User: The target is an AlpA family phage regulatory protein from Legionella, and the binder is a nanobody. How does the starting design sit on it?

Target: MTKALPIRGVIRWPGLRTLFNDDISRSTIDRWIKDKRFPAKIQLGKNSVGWDLVEVEQWFQEKARTTKGVI

Starting design: EVQLVESGGGVVQPGRSLRLSCAASGFTFSSYIMHWVRQAPGKGLEWIGNIFFLGTADYNPSLKSLVTISRDDSTNTLYLQMNSLRAEDTAIYYCARSQFSPDTGLYLAYWGKGTLVTVSS

A model of the two together, with the target as the first chain:
């Protein structure tokens, strides 16, 4: 029920897209969220959503761990 | 144009410390996971570690006690602090920027030219 407050801040879609090198669609992110493969959205206002930056970083940490053998 | 320029290399005596810098330009530095990699003469590439956009760093377990990675987003600069240097730390040191692909995950897409560190008596 209660999520921890996003103490390190919230990232919105333009910032999130930049973390993916502008090489991902919003529909892909929404599909991953639906499949529980990406952090859930945080409602910031009536028509505004974002993501907990700590959760996003943790997601990238897990992806880096699974590709560590590439180098 | 993405550019990464390493500096701070040179000849250093065993047991000493050295800090390398990587000046970044052509992209939003604060939004990217940055890496250090080295290559000793005649050897393959060895990943040293990375640092995430919130400043959390992960390290190669074999080097963890010897190195510290930091970033300064206000100057677009990545740092590698190395302590207690040994002859086997002689290598070309590269900084690199990762990118994410849904197909391959994270990979090191852009590399600097490297800076040579020679640890010699």
């Amino acid at each position: 029920m209660t999520k921890a407050l996003p103490i390190r801040g919230v990232i919105r879609w333009p910032g999130l897209r930049t973390l993916f090198n502008d090489d991902i669609s919003r529909s892909t992110i929404d599909r991953w969220i639906k499949d529980k493969r990406f952090p859930a959205k945080i409602q910031l206002g009536k028509n505004s959503v974002g993501w907990d930056l700590v959760e996003v970083e943790q997601w990238f940490q897990e992806k880096a761990r699974t590709t560590k053998g590439v180098i | 144009e993405v550019q990464l320029v390493e500096s701070g290399g040179g000849v250093v005596q065993p047991g000493r410390s050295l800090r390398l810098s990587c000046a970044a330009s052509g992209f939003t530095f604060s939004s990217y996971i940055m890496h250090w990699v080295r290559q000793a003469p005649g050897k393959g590439l060895e990943w040293i570690g990375n640092i995430f956009f919130l400043g959390t760093a992960d390290y190669n377990p074999s080097l963890k006690s010897l190195v510290t990675i930091s970033r300064d987003d206000s100057t677009n600069t990545l740092y590698l602090q190395m302590n207690s240097l040994r002859a086997e730390d002689t290598a070309i040191y590269y900084c690199a920027r990762s990118q994410f692909s849904p197909d391959t995950g994270l990979y090191l897409a852009y590399w600097g030219k490297g800076t040579l560190v020679t640890v010699s008596s």

Model: Every structure and binding effect described here is a model prediction, not an experimental finding. Numbering runs sequentially along each chain, with no antibody scheme.

The binder's CDR2 lays F52, F53 and L54 against a helical face that includes target L53, E57 and F60, while its T56 hydrogen-bonds to E57. Binder I33 in CDR1, with F100 and L106 in CDR3, also gathers around target F60. Binder Y32 and Q99 meet target loop residue N21, and framework residues V37, L45 and W111 contact target I71. Each trial modifies the incumbent, the best design so far.

User: What does N50S+F53V, in CDR2, do?

Model: It is predicted to impair binding severely, so the starting design stays. Binder N50 only grazes target A64, whereas F53 nestles among target L19, L53, V56, E57 and F60. The variant cannot be placed reliably. Valine may be too small for that largely hydrophobic patch, though this trial does not separate the changes.

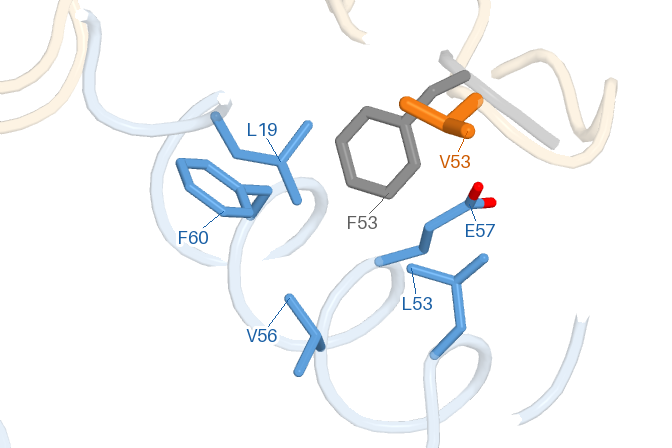
F53V beside target L19, L53, V56, E57 and F60, with the old side chain gray, the new one orange and target residues blue. In every panel, a dashed line is a polar contact in that particular model; the text follows the consensus of the predictions, so the two can differ.

User: And Y32Q, in CDR1?

Model: This is a better predicted binder and becomes the incumbent. Tyrosine both hydrogen-bonds to target N21 and rests against it; glutamine keeps just the hydrogen bond. A slimmer, flexible amide plausibly suits this polar loop better than a bulky ring.

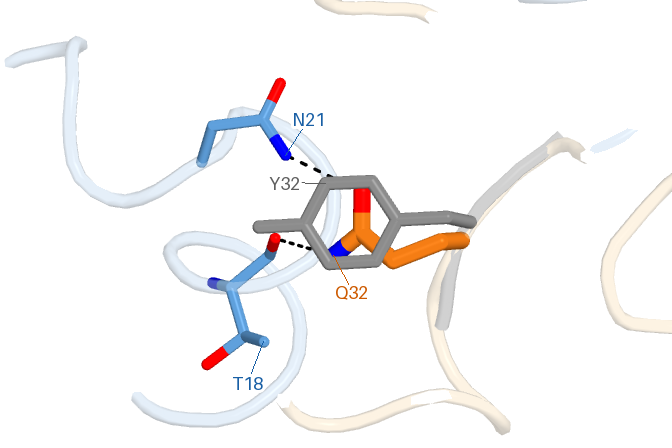
Y32Q with target T18 and N21.

User: How does F52N fare in CDR2?

Model: It underperforms badly in silico and is dropped. The binder's phenylalanine lies along target E57, F60 and Q61, and with asparagine no dependable pose emerges. A short polar group is probably a poor cover for this stretch of helix.

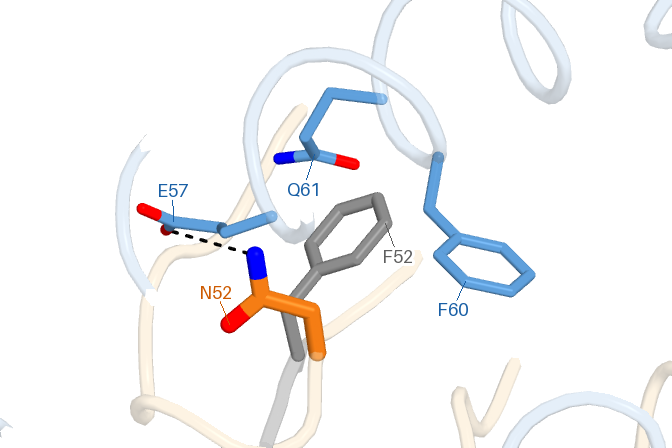
F52N with target E57, F60 and Q61.

User: What about I33Y+F52Q, spanning CDR1 and CDR2?

Model: The pair is computed to be highly unfavorable, and the incumbent stands. Both original side chains give target F60 nonpolar company, and their replacements leave the binding mode unresolved. Extra bulk at binder position 33, polarity at 52, or both could be responsible.

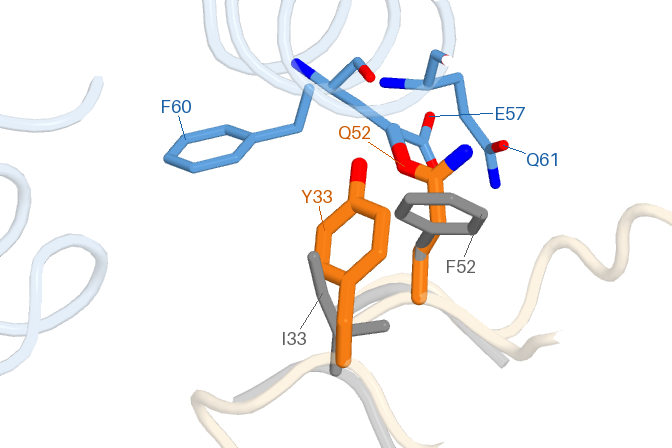
I33Y+F52Q with target E57, F60 and Q61.

User: What happens with P102M+L108I in CDR3?

Model: It outperforms the incumbent in silico, and both changes are carried forward. Binder P102 has no stable contact, but methionine reaches target I24, T28 and W32, with a backbone hydrogen bond to D23. Binder position 108 trades contact with target I71 for a light touch on V70.

Elsewhere, binder L54 gains a backbone hydrogen bond to target R8 and binder S101 bonds to target D23, while binder F100 leaves target W59. Methionine's long, nonpolar side chain covering more surface is the likeliest explanation, but neither change is isolated.

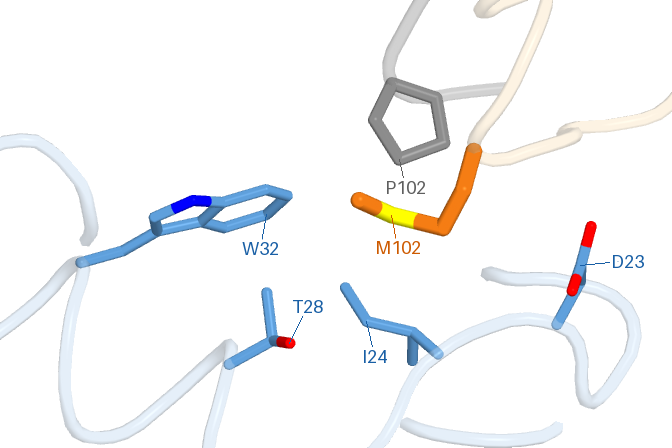
P102M with target D23, I24, T28 and W32.

User: And Q32Y+F52L?

Model: Predicted binding is about the same, so the incumbent stays. Leucine covers target E57, F60 and Q61 as phenylalanine does, suggesting that binder position 52 needs hydrophobicity more than a ring. The restored tyrosine only brushes target T18 and N21, without glutamine's hydrogen bond. The bonds from binder F100 to target N21 and binder S101 to target D23 also disappear.

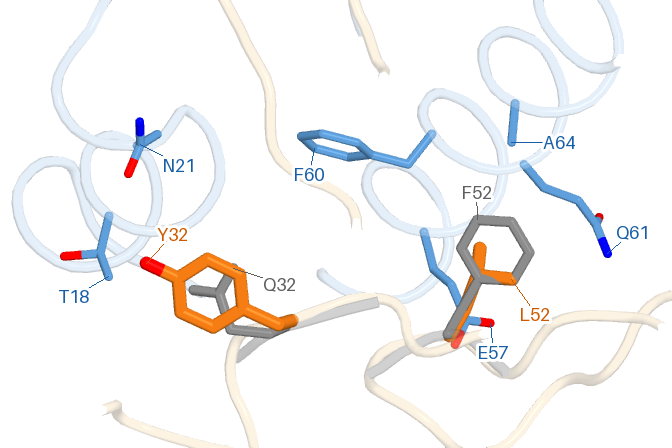
Q32Y+F52L with target T18, N21, E57, F60, Q61 and A64.

User: What comes of I33F+I108F, in CDR1 and CDR3?

Model: A far poorer predicted binder, which is set aside. Both rings add contacts: binder F33 reaches target Q61 and A64 as well as F60, and binder F108 lies against target V70 and I71. However, binder F53 loses target F60, and binder L54 loses both its packing and its backbone bond with target R8. The added bulk may push CDR2 out of its seat.

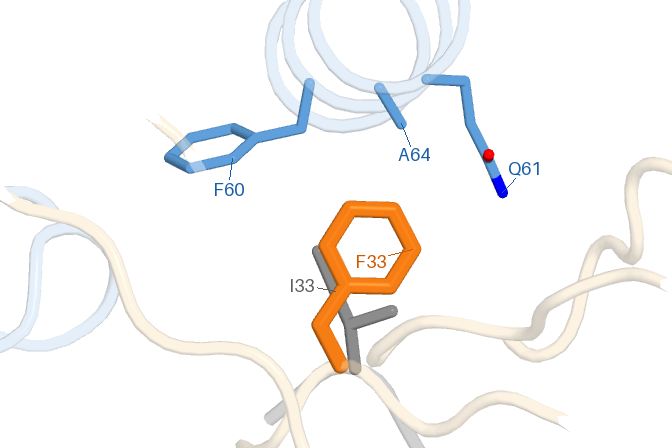
I33F with target F60, Q61 and A64.

User: How about I33L+T56S, in CDR1 and CDR2?

Model: This is predicted to impair binding greatly and is not kept. Leucine still meets target F60, and serine keeps the hydrogen bond to target E57 while adding one to Q61. Binder S101 loses its bond to target D23, but the contacts do not explain so large a drop. Both changes remove a beta branch, which might matter for loop shape.

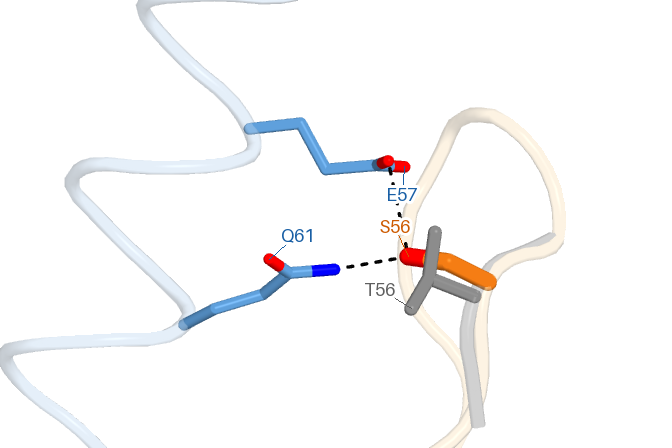
T56S with target E57 and Q61.

User: What does S31N do in CDR1?

Model: It is computed to be roughly neutral, leaving the incumbent in place. Serine skims target T18 and L19, while asparagine hydrogen-bonds to the former and leans on the latter. Those gains may be offset elsewhere, as binder L54 stops packing against target R8 and binder S101 releases target D23.

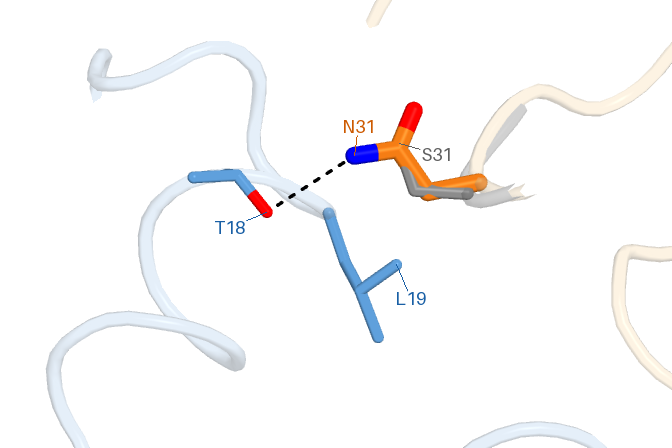
S31N with target T18 and L19.

User: And Q32Y by itself?

Model: It underperforms in silico, so glutamine stays. The hydrogen bond to target N21 again gives way to glancing contact with T18 and N21. Binder F100 and S101 lose their bonds to target N21 and D23, and binder F53 loses target V56. This supports a preference for glutamine beside the loop, although the contacts leave unclear why the same reversal is tolerated alongside F52L.

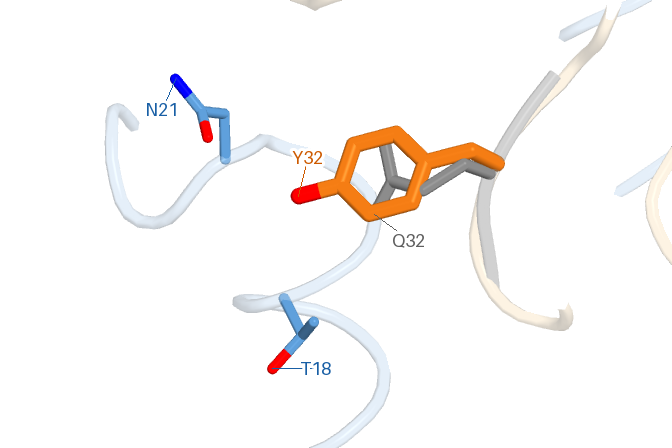
Q32Y with target T18 and N21.

User: What is the effect of F53N?

Model: The change is computed to be strongly unfavorable and is discarded. Without the ring that bridges target L19 and the helix bearing L53, V56, E57 and F60, the binder finds no convincing placement. As a lone change, it points to binder F53 as an anchor that a small polar amide cannot replace.

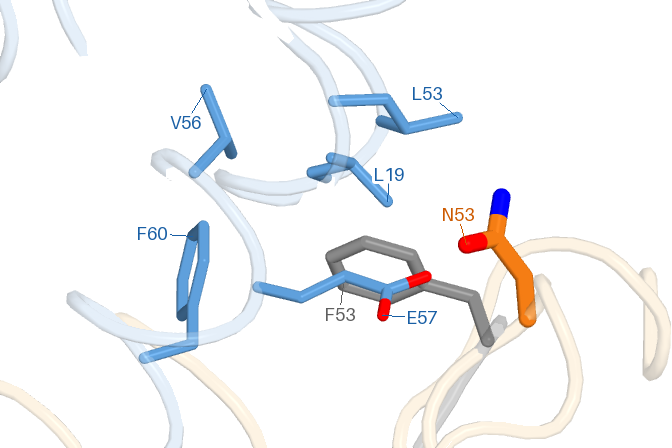
F53N with target L19, L53, V56, E57 and F60.

User: How does T104R do in CDR3?

Model: It is predicted to improve binding and joins the incumbent. Threonine has only marginal contact with target T67, arginine has no lasting target partner, and binder S101 loses its bond to target D23. The contacts do not explain the gain, though they suggest that the S101 bond is dispensable.

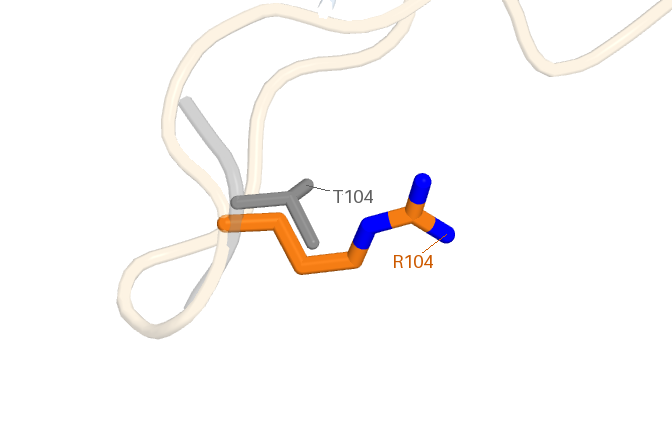
T104R, with no target residue near enough to be drawn.

User: What about L54Y+M102Q, in CDR2 and CDR3?

Model: The variant is a much poorer predicted binder and is dropped. Binder L54 fits against target L53, V54 and E57, with backbone bonds to R8 and E57; tyrosine contacts just target I7 and L53. Glutamine holds on to target D23 and I24 but gives up methionine's contacts with T28 and W32. Binder I108 also loses target I71, which it contacts in the incumbent. Both changed sites appear less well fitted, so neither takes the blame alone.

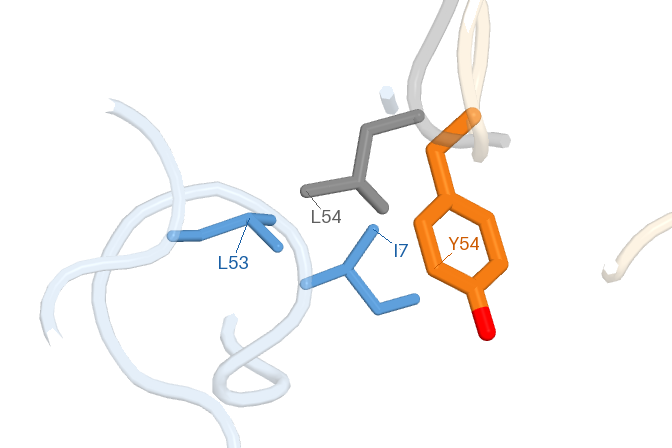
L54Y with target I7 and L53, the old binder superimposed on the new pose.

User: And R97H+L106G, both in CDR3?

Model: It underperforms by a wide margin in silico, and the incumbent holds. Binder R97 scarcely reaches target N21, while binder L106 sits against target F60, K63 and A64. No trustworthy pose remains afterward. Glycine removes a hydrophobic side chain and may loosen the loop, though a structural role for R97 is also possible.

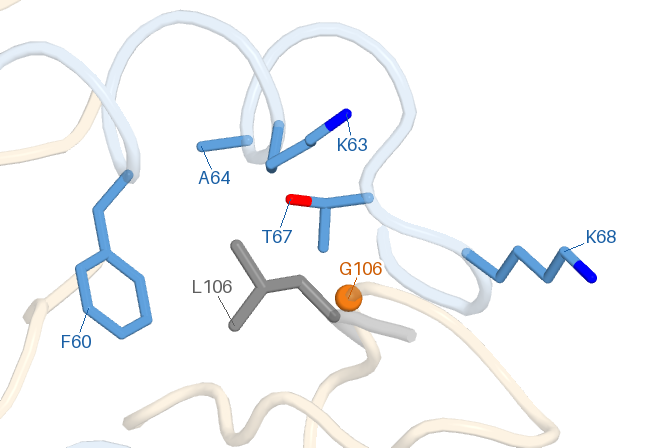
L106G with target F60, K63, A64, T67 and K68.

User: What does F52L do alone?

Model: Predicted binding is essentially unchanged, and phenylalanine is retained. Leucine preserves the contacts with target E57, F60 and Q61, missing only A64. Set against the asparagine result, this suggests that a sizable nonpolar side chain is enough here.

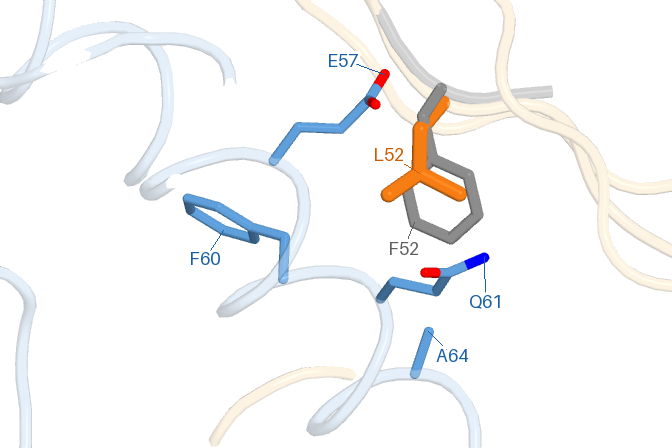
F52L with target E57, F60, Q61 and A64.

User: How does I33L+R97W fare?

Model: The combination is computed to be unfavorable and is left behind. Where isoleucine presses against target F60, leucine merely skims F60 and A64. Tryptophan forfeits arginine's faint contact with target N21 and finds no regular partner.

Binder N50 and T56 gain hydrogen bonds to target Q61, but binder Q32, F52 and F53 lose their respective links to target N21, A64 and F60. The interface seems to shift. Every replacement of binder I33 so far accompanies a decline, though always with a second change.

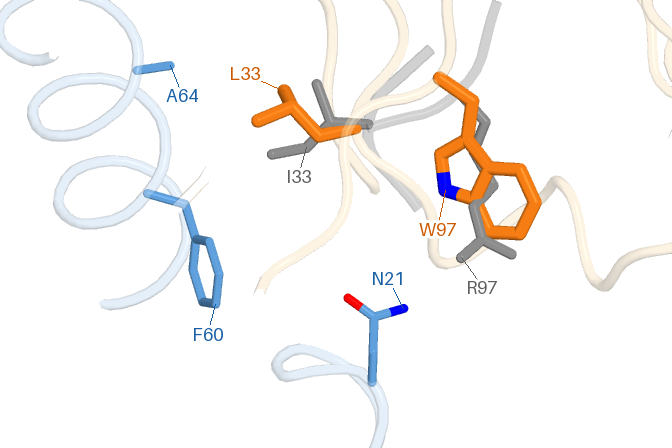
I33L+R97W with target N21, F60 and A64.

User: What about A57T in CDR2?

Model: It performs about level with the incumbent in silico and is not adopted. Neither alanine nor threonine makes persistent contact with the target, so the added hydroxyl presumably has little to act on.

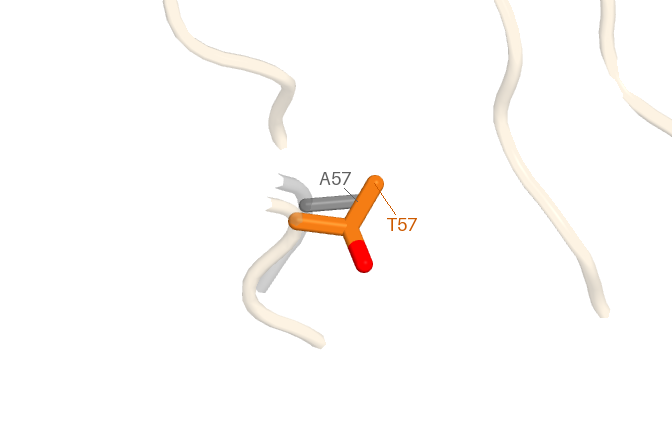
A57T, with no target residue close enough to show.

User: And Y107L in CDR3?

Model: It is predicted to impair binding, so tyrosine stays. A slight contact with target V70 becomes equally slight contact with target T67 and G69. That hardly accounts for the decline; the ring may instead help support the shape of CDR3.

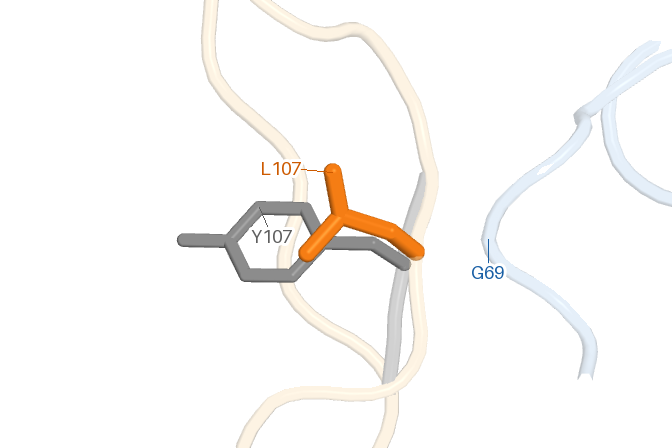
Y107L with target G69.

User: What happens with L54F+Q99A, in CDR2 and CDR3?

Model: This is a poorer predicted binder, and the incumbent remains. Phenylalanine keeps leucine's contacts with target L53, V54 and E57, but rests against R8 without the backbone bond to it. Alanine, like glutamine, still touches target N21.

Around them, binder Q32 switches its hydrogen bond from target N21 to T18, and binder F53 and F100 gain backbone bonds to target E57 and L19, respectively. Binder F52 loses target A64, and binder F53 loses target F60. The new bonds apparently fail to repay the disturbed packing, which either change could cause.

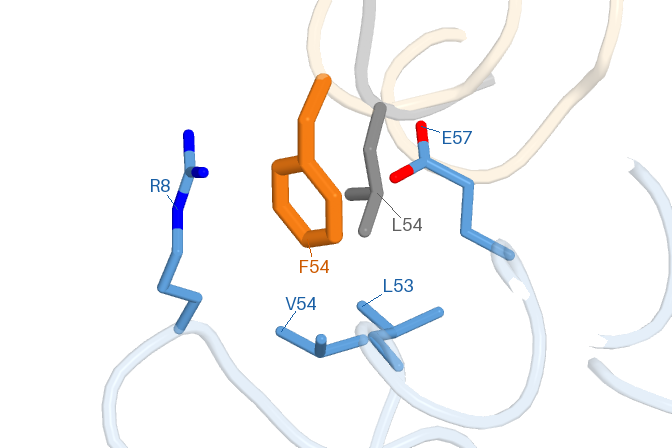
L54F with target R8, L53, V54 and E57.

User: Which design comes out best overall?

Model: The one carrying Y32Q+P102M+T104R+L108I. It is a far better predicted binder than the starting design, with moderate confidence in its modelled interface.

Final design: EVQLVESGGGVVQPGRSLRLSCAASGFTFSSQIMHWVRQAPGKGLEWIGNIFFLGTADYNPSLKSLVTISRDDSTNTLYLQMNSLRAEDTAIYYCARSQFSMDRGLYIAYWGKGTLVTVSS

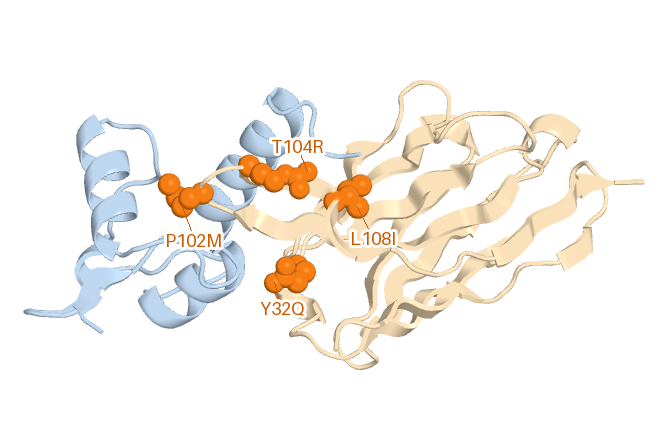
The whole final complex, with the target pale blue, the binder pale orange and side chains that differ from the start as orange spheres.

User: So what does this target want from a binder?

Model: The predictions favor closely fitted hydrophobic cover for the helical face around target F60. On the binder, that means phenylalanine at 53, phenylalanine or leucine at 52 and, judging from paired changes only, I33, L54 and L106. Polar contacts border this core: binder L54 has backbone bonds to target R8 and E57, binder T56 bonds to target E57, and binder D58 forms a salt bridge with target R65.

Beside target N21, they favor glutamine over tyrosine at binder position 32. In CDR3 they favor M102 and I108 together, the first reaching target I24, T28 and W32, the second lying along target V70 and I71. Binder R104 and Y107 are also preferred, for reasons the contacts do not reveal.

They argue against small or polar replacements at binder positions 52 and 53, and against combinations that strip the side chain from 106 or crowd rings into 33 or 54. Extra contacts are no guarantee of better predicted binding, especially when they come at the cost of binder F53's contact with target F60.